# Side-chain swaps in a minibinder against an octopus F5/8 type C domain

The target is an F5/8 type C domain-containing protein from Octopus. Its site consists mostly of loops, with flanking helix and strand residues, and presents charged, polar and aromatic groups. The binder has 71 residues and meets this site with two helices. All structures and binding outcomes are computed, and none has been tested experimentally.

Target sequence: MCSLIQDKTRVRVSSVLNRDVKQFGKSGLFDCRDDTCWNSSEGTPQWILVDLGIQAEIKEIAISFQGGFAGKDCWIETSSSVNSNELKYLCKFYPEDNSTLQIFPLKESPTAQLIKIVFHTSTDFYGRIIVYKLDIIGVDLTEK

Starting binder: NERFERKVRKYLMKIAMNLQKIEEVQDLLSDPGVSEEERERYEEALARVEEFLREAVEEFMEFIEEYLRSQ

Backbone model:
């Protein structure tokens, strides 16, 4: 099992605080730096959509928030297709409201290329989400 | 250097977001129409964000201390 985040991975997010992509944008989610982050704007739901660029068996999601701006009622959607209209619900998860790296194992270990992490509600009254790190752990199924 | 500046900005933004939330919760509490249930909820939130603020400040001070030691 290893990180599935690679150079070909592409990410979209629901919103960015004050539309400041440079400071709060999605690029800080994966770069292993502890000095960048994704800050959403106000409102619910917020989400991250990851296109791995490969087919993989998804085992875990690892995520860290800023305390006070964490997902509360959350769920995962996946698809083996590159078409986001084919995303299907997988499971719910409920992060703790703190800044630690939290690991969420996925019971079914689905095969997917697309993973959507939906923060349906937030520990912030205005729905804001701040994520410092996101990693997706599993098995690369790329054909050999 | 640029890496140091980015880390400082991150710590300061953590602190700023907590301060903004404190102000927001205090504004909610200032509304005389707040129910007893809402007041309890807002007071709990205020206590939590004050704790998150103290943690953020401590993290920043530790970062600065370590930086100064490495000079």
């Amino acid at each position: 099992m290893c990180s599935l985040i690679q150079d070909k991975t592409r990410v979209r997010v629901s919103s960015v605080l004050n539309r400041d992509v440079k400071q709060f944008g999605k690029s800080g989610l994966f770069d292993c730096r502890d000095d960048t982050c994704w800050n959403s704007s106000e409102g619910t739901p917020q989400w991250i959509l990851v296109d791995l660029g490969i087919q993989a068996e998804i085992k875990e999601i690892a995520i860290s928030f800023q305390g006070g701006f964490a997902g509360k009622d959350c769920w995962i959607e996946t698809s083996s297709s590159v078409n986001s209209n084919e995303l299907k619900y997988l499971c719910k998860f409920y992060p703790e409201d703190n800044s630690t790296l939290q690991i969420f194992p996925l019971k079914e270990s689905p095969t997917a290329q697309l993973i959507k992490i939906v923060f349906h509600t937030s520990t912030d009254f205005y729905g804001r989400i701040i994520v410092y790190k996101l990693d997706i752990i599993g098995v690369d199924l790329t054909e050999k | 250097n640029e890496r140091f500046e980015r880390k400082v900005r991150k710590y300061l933004m953590k602190i700023a977001m907590n301060l903004q939330k404190i102000e927001e919760v205090q504004d909610l509490l200032s509304d005389p129409g707040v129910s007893e249930e809402e007041r309890e909820r807002y007071e709990e939130a205020l206590a939590r964000v004050e704790e998150f603020l103290r943690e953020a400040v401590e993290e920043f001070m530790e970062f600065i201390e370590e930086y100064l030691r490495s000079q």

Each variant is compared with the parent, the best design up to that point. Target residues are labelled as such; all others belong to the binder.

## 1. Positions 5 and 41

Asparagine in place of Glu5 and glutamate in place of Arg41 are computed to be neutral, so the parent stays. Position 5 makes no steady contact in either form. Glu41, on helix 2, packs against target Phe125, which arginine only grazes, without evident gain.

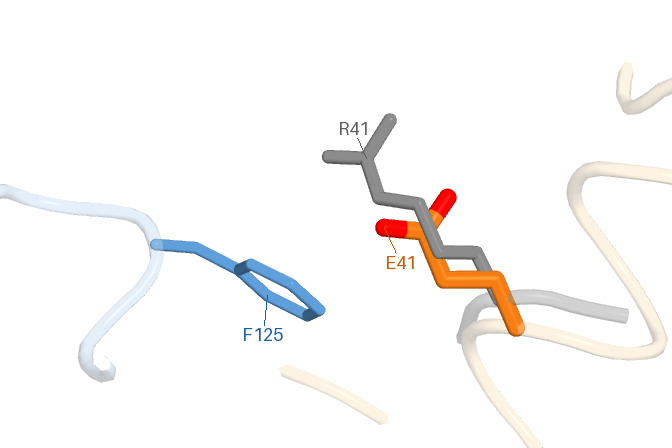
Glutamate in place of Arg41 beside target Phe125, with the old side chain gray, the new one orange and target residues blue. Dashes in these pictures mark polar contacts in a single prediction; the discussion ignores those that don't recur across predictions.

## 2. Positions 14 and 52

With arginine in place of Lys14 and histidine in place of Phe52, the modelled interface deteriorates sharply. Arg14 keeps the lysine's contacts and adds a hydrogen bond to target Tyr132. His52 hydrogen-bonds to target Asp97 but loses packing on target Gly68. Glycines leave backbone exposed, which a nonpolar ring may cover better.

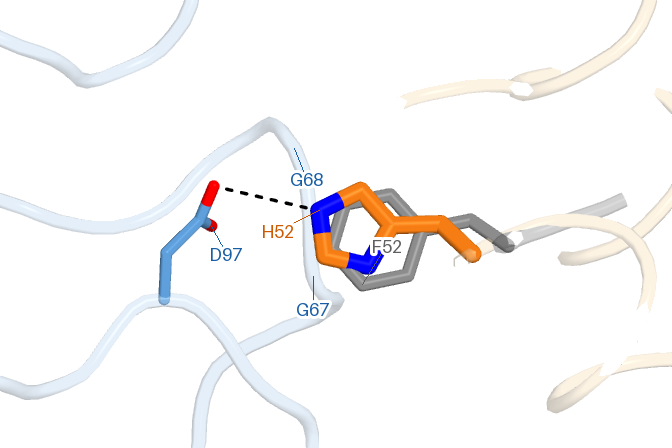
Histidine in place of Phe52, with target Gly67, Gly68 and Asp97.

## 3. Positions 24 and 28

Phenylalanine in place of Glu24 and proline in place of Leu28 are far inferior by the score. Phe24 packs on target Phe125 and Tyr126 but forfeits the salt bridge to target Arg128. Pro28 loses leucine's contact with target Phe125 and may distort helix 1.

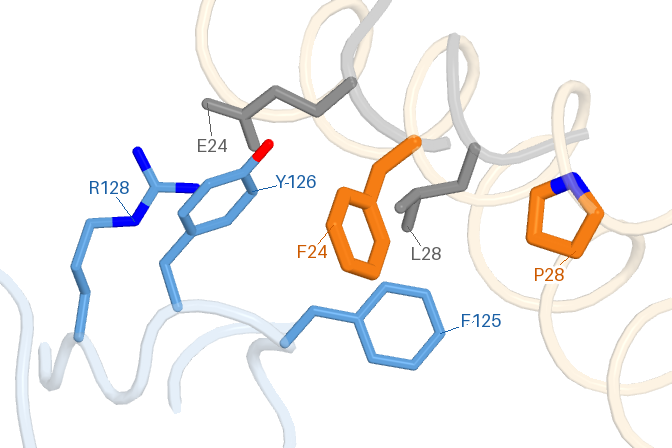
Phenylalanine in place of Glu24 and proline in place of Leu28, with target Phe125, Tyr126 and Arg128.

## 4. Positions 24 and 59

Alanine in place of Glu24 and aspartate in place of Glu59 are expected to hurt greatly. Ala24 cannot pair with target Arg128 and hardly reaches target Tyr126. Position 59 loses only a marginal contact with target Ser99, making the missing salt bridge the likelier cause.

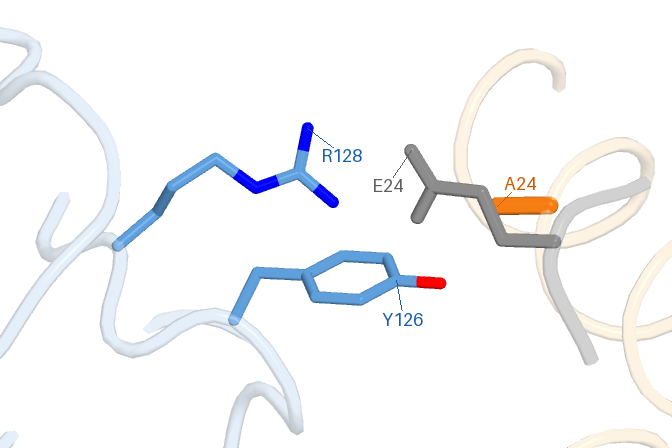
Alanine in place of Glu24, with target Tyr126 and Arg128.

## 5. Positions 6 and 24

Lysine in place of Arg6, with alanine in place of Glu24, is computed to be highly unfavorable. Lys6 still packs on target Asp35, but the salt bridges to target Asp35 and Arg128 both disappear. As in variant 4, Gln20 hydrogen-bonds to target Arg128, apparently a poor substitute for a charged partner.

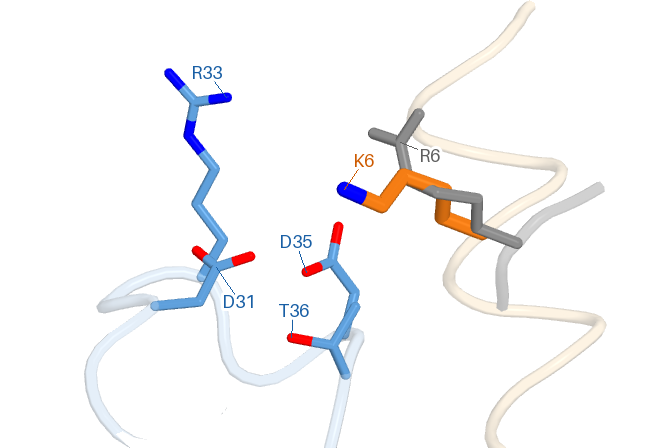
Lysine in place of Arg6, with target Asp31, Arg33, Asp35 and Thr36.

## 6. Positions 10 and 14

Given asparagine in place of Lys10 and valine in place of Lys14, the modelled interface deteriorates severely. Both lysines reach from helix 1 to pack on target Tyr132, and neither shorter replacement does. Backbone hydrogen bonds involving target Asp34 and Gln66 also go, while Asn10 gains one to target Asp35.

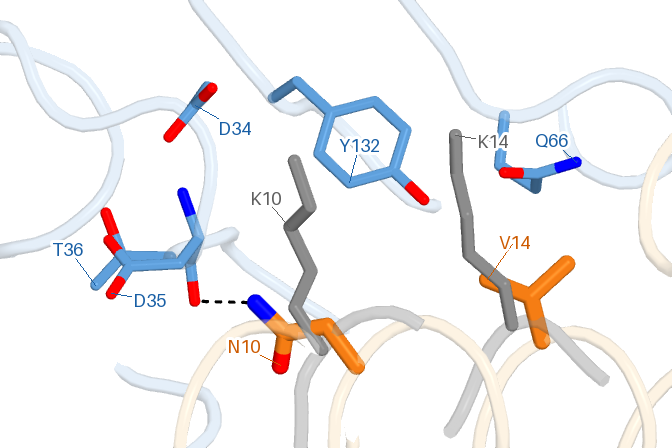
Asparagine in place of Lys10 and valine in place of Lys14, with target Asp34, Asp35, Thr36, Gln66 and Tyr132.

## 7. Positions 14 and 41

Arginine in place of Lys14 and glutamate in place of Arg41 leave the score essentially unchanged, and the parent stays. Arg14 preserves the contacts with target Gln66 and Tyr132, again adding a hydrogen bond to the latter, and Glu41 packs on target Phe125. This tolerance suggests that His52 is the liability in variant 2.

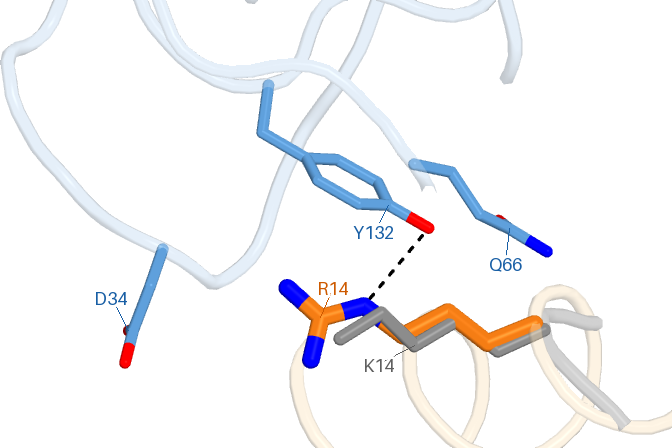
Arginine in place of Lys14, with target Asp34, Gln66 and Tyr132.

## 8. Positions 17 and 21

Arginine in place of Met17 and tyrosine in place of Lys21 are computed to be strongly unfavorable. Both make new hydrogen bonds, but Tyr21 gives up the salt bridge to target Asp124 and the bond to the target Gly68 backbone. Arg17 brings charge against target Phe69 and Ile130, a nonpolar patch that probably suits methionine better.

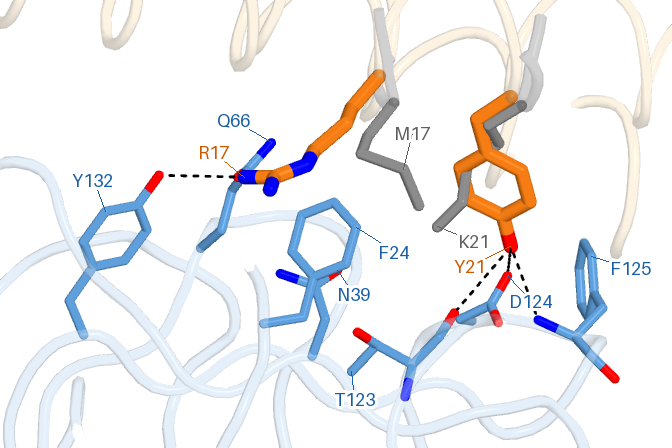
Arginine in place of Met17 and tyrosine in place of Lys21, with surrounding target residues including Gln66, Asp124, Phe125 and Tyr132.

## 9. Positions 24 and 52

Leucine in place of Glu24 and asparagine in place of Phe52 are expected to hurt substantially. Leu24 retains packing on target Tyr126 but cannot form the salt bridge to target Arg128. The smaller Asn52 loses target Asp97, and Leu28 and Tyr42 no longer pack on target Phe125.

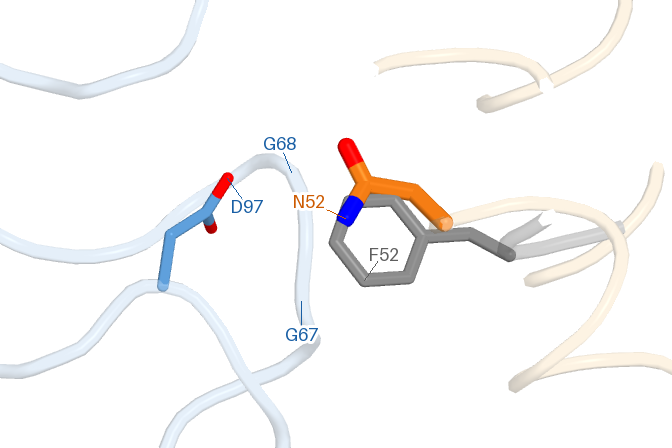
Asparagine in place of Phe52, with target Gly67, Gly68 and Asp97.

## 10. Positions 18 and 24

With aspartate in place of Asn18 and aspartate in place of Glu24, the modelled interface improves, and this variant becomes the parent. Asp18 turns a glancing contact with target Gln66 into a hydrogen bond. Asp24 keeps the salt bridge to target Arg128 while no longer lying near target Glu42 and Asp124, plausibly easing repulsion. Either swap may account for the gain, which comes although Lys21 and Arg48 lose their salt bridges.

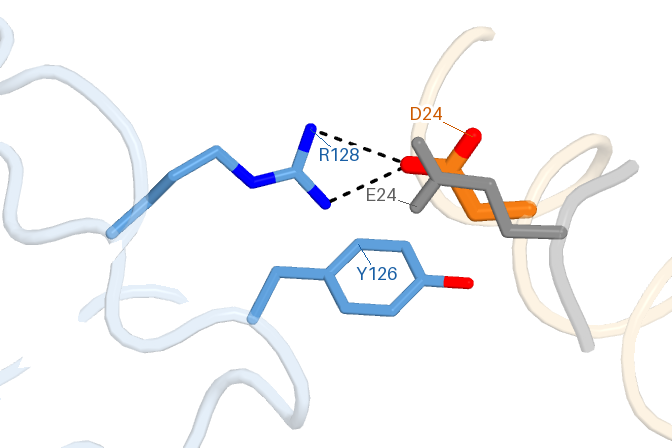
Aspartate in place of Glu24, with target Tyr126 and Arg128.

## 11. Positions 20 and 41

Arginine in place of Gln20 and glutamine in place of Arg41 are expected to make little difference, so neither is kept. Arg20 sets a like charge near target Arg128, perhaps offset by Arg48 regaining its salt bridge to target Asp97. Position 41 still only brushes target Phe125.

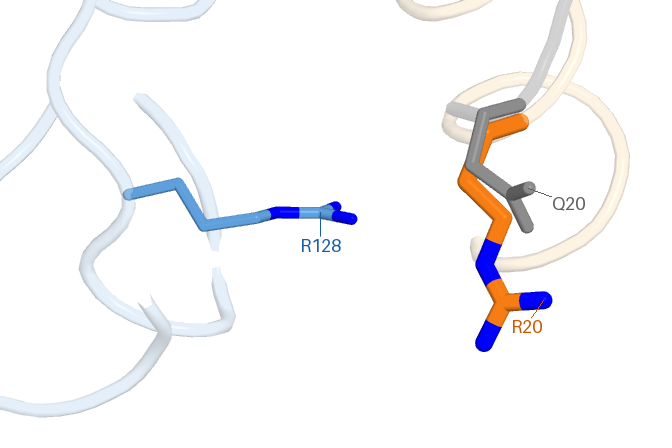
Arginine in place of Gln20, beside target Arg128.

## 12. Positions 10 and 21

Glutamate in place of Lys10, with valine in place of Lys21, is greatly inferior by the score. Position 10 moves from target Asp35 to target Cys37, possibly repelled by the acidic loop. Val21 cannot replace lysine's hydrogen bonds to the backbone of target Gly68 and Thr123, and it loses packing on target Phe69. Both hydrogen bonds to target Gln66 also vanish.

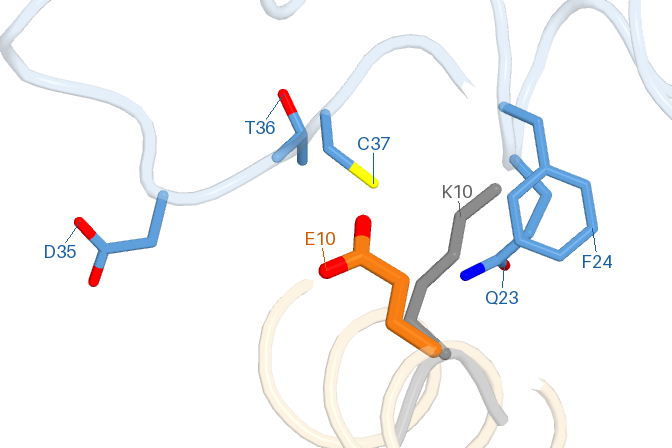
Glutamate in place of Lys10, with the old binder laid onto the new pose, near target Gln23, Phe24, Asp35, Thr36 and Cys37.

## 13. Positions 9 and 45

Glutamine in place of Arg9 and tryptophan in place of Ala45 are computed to be unfavorable. Gln9 merely skims target Gln23. Trp45 packs on target Phe125 as alanine does, but Tyr42 loses its contact there, suggesting that the large ring crowds its neighbor on helix 2.

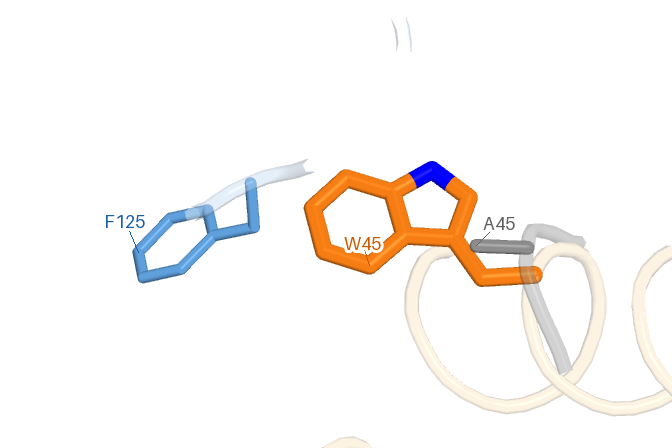
Tryptophan in place of Ala45, beside target Phe125.

## 14. Positions 7 and 48

With arginine in place of Lys7 and alanine in place of Arg48, the modelled interface holds level, and the parent is retained. Arg7 loosens the packing on target Asp35, and Ala48 drops a hydrogen bond to the target Asp97 backbone. Both contacts appear dispensable.

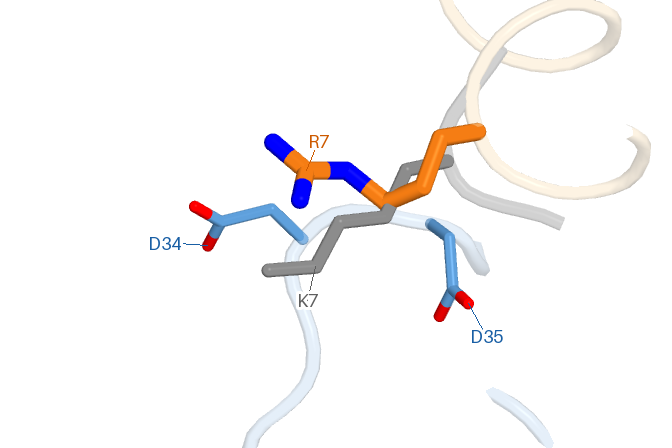
Arginine in place of Lys7, with target Asp34 and Asp35.

## 15. Positions 14 and 25

Isoleucine in place of Lys14 and arginine in place of Val25 are expected to hurt severely. In the parent, Lys14 lies against target Gln66 and Tyr132, and Val25 against target Phe125. The variant cannot be placed reliably on the target, so its contacts offer no explanation.

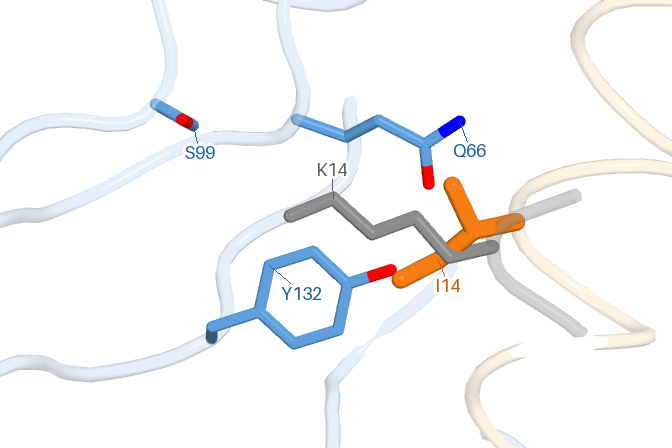
Isoleucine in place of Lys14, with target Gln66, Ser99 and Tyr132.

## 16. Positions 30 and 49

Alanine in place of Ser30 and glutamine in place of Val49 are superior by the score, and both pass into the new parent. Position 30 makes no steady contact before or after. Val49 has none either, whereas the longer, polar Gln49 hydrogen-bonds from helix 2 to the target Gly67 backbone. That bond is a plausible source of the gain, though the swaps are not tested separately.

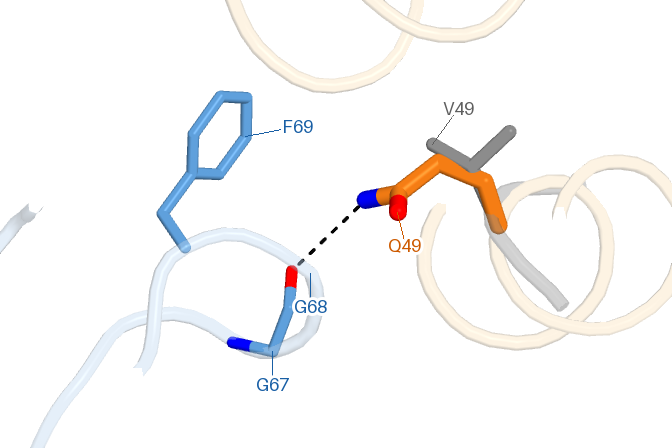
Glutamine in place of Val49, with target Gly67, Gly68 and Phe69.

## 17. Positions 9 and 42

Asparagine in place of Arg9 and phenylalanine in place of Tyr42 are computed to be about neutral and are not carried forward. Asn9 only grazes target Gln23. Phe42 maintains packing on target Phe125, suggesting that the tyrosine hydroxyl contributes little.

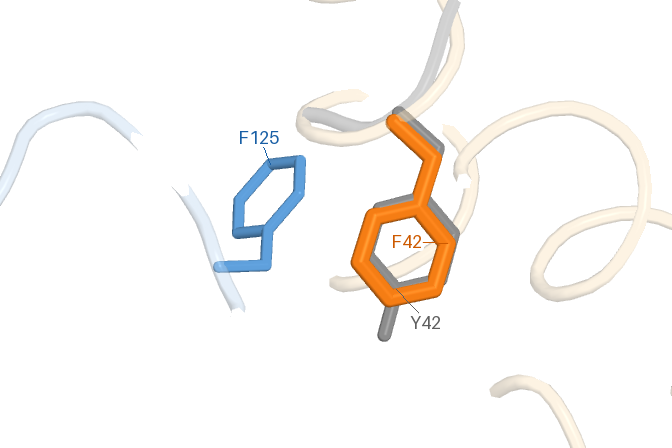
Phenylalanine in place of Tyr42, beside target Phe125.

## 18. Positions 20 and 42

With glutamate in place of Gln20 and alanine in place of Tyr42, the modelled interface deteriorates. Glu20 gains a salt bridge to target Arg128, but Ala42 scarcely reaches target Phe125. The lost aromatic packing may outweigh a second acid at an arginine already paired with Asp24.

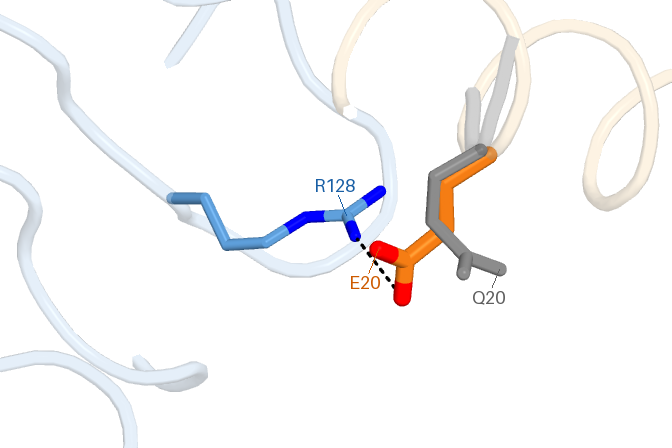
Glutamate in place of Gln20, beside target Arg128.

## Final design and preferences of the site

Variant 16 is the best overall, with a confidently predicted interface and a better score than the start. It carries four swaps, giving Asp18, Asp24, Ala30 and Gln49.

Final binder: NERFERKVRKYLMKIAMDLQKIEDVQDLLADPGVSEEERERYEEALARQEEFLREAVEEFMEFIEEYLRSQ

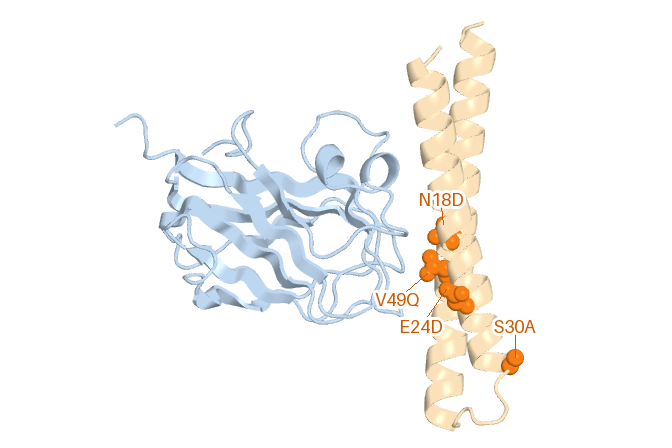
The final complex, with the target pale blue, the binder pale orange and side chains that differ from the start as orange spheres.

Because every variant pairs two swaps, the preferences of single positions are inferred. On helix 1, the predictions favor basic side chains at positions 6 and 10 against target Asp34 and Asp35, and lysine or arginine at 14 against target Gln66 and Tyr132. They favor methionine at 17 on the nonpolar patch, aspartate at 18 toward target Gln66, and lysine at 21 reaching the loop backbone. Position 24 appears to need an acid for target Arg128, with aspartate in the best design.

Around target Phe125, the predictions favor Val25, Leu28, an aromatic ring at 42 and a small residue at 45. Along target Gly67 and Gly68, they favor glutamine at 49 and phenylalanine at 52.

The changes to avoid, by these predictions, are removing the charge at 24, shortening the lysines at 10, 14 or 21, putting a polar residue at 52, and crowding or stripping the packing around target Phe125. Extra hydrogen bonds or salt bridges do not rescue the modelled variants that give up these features.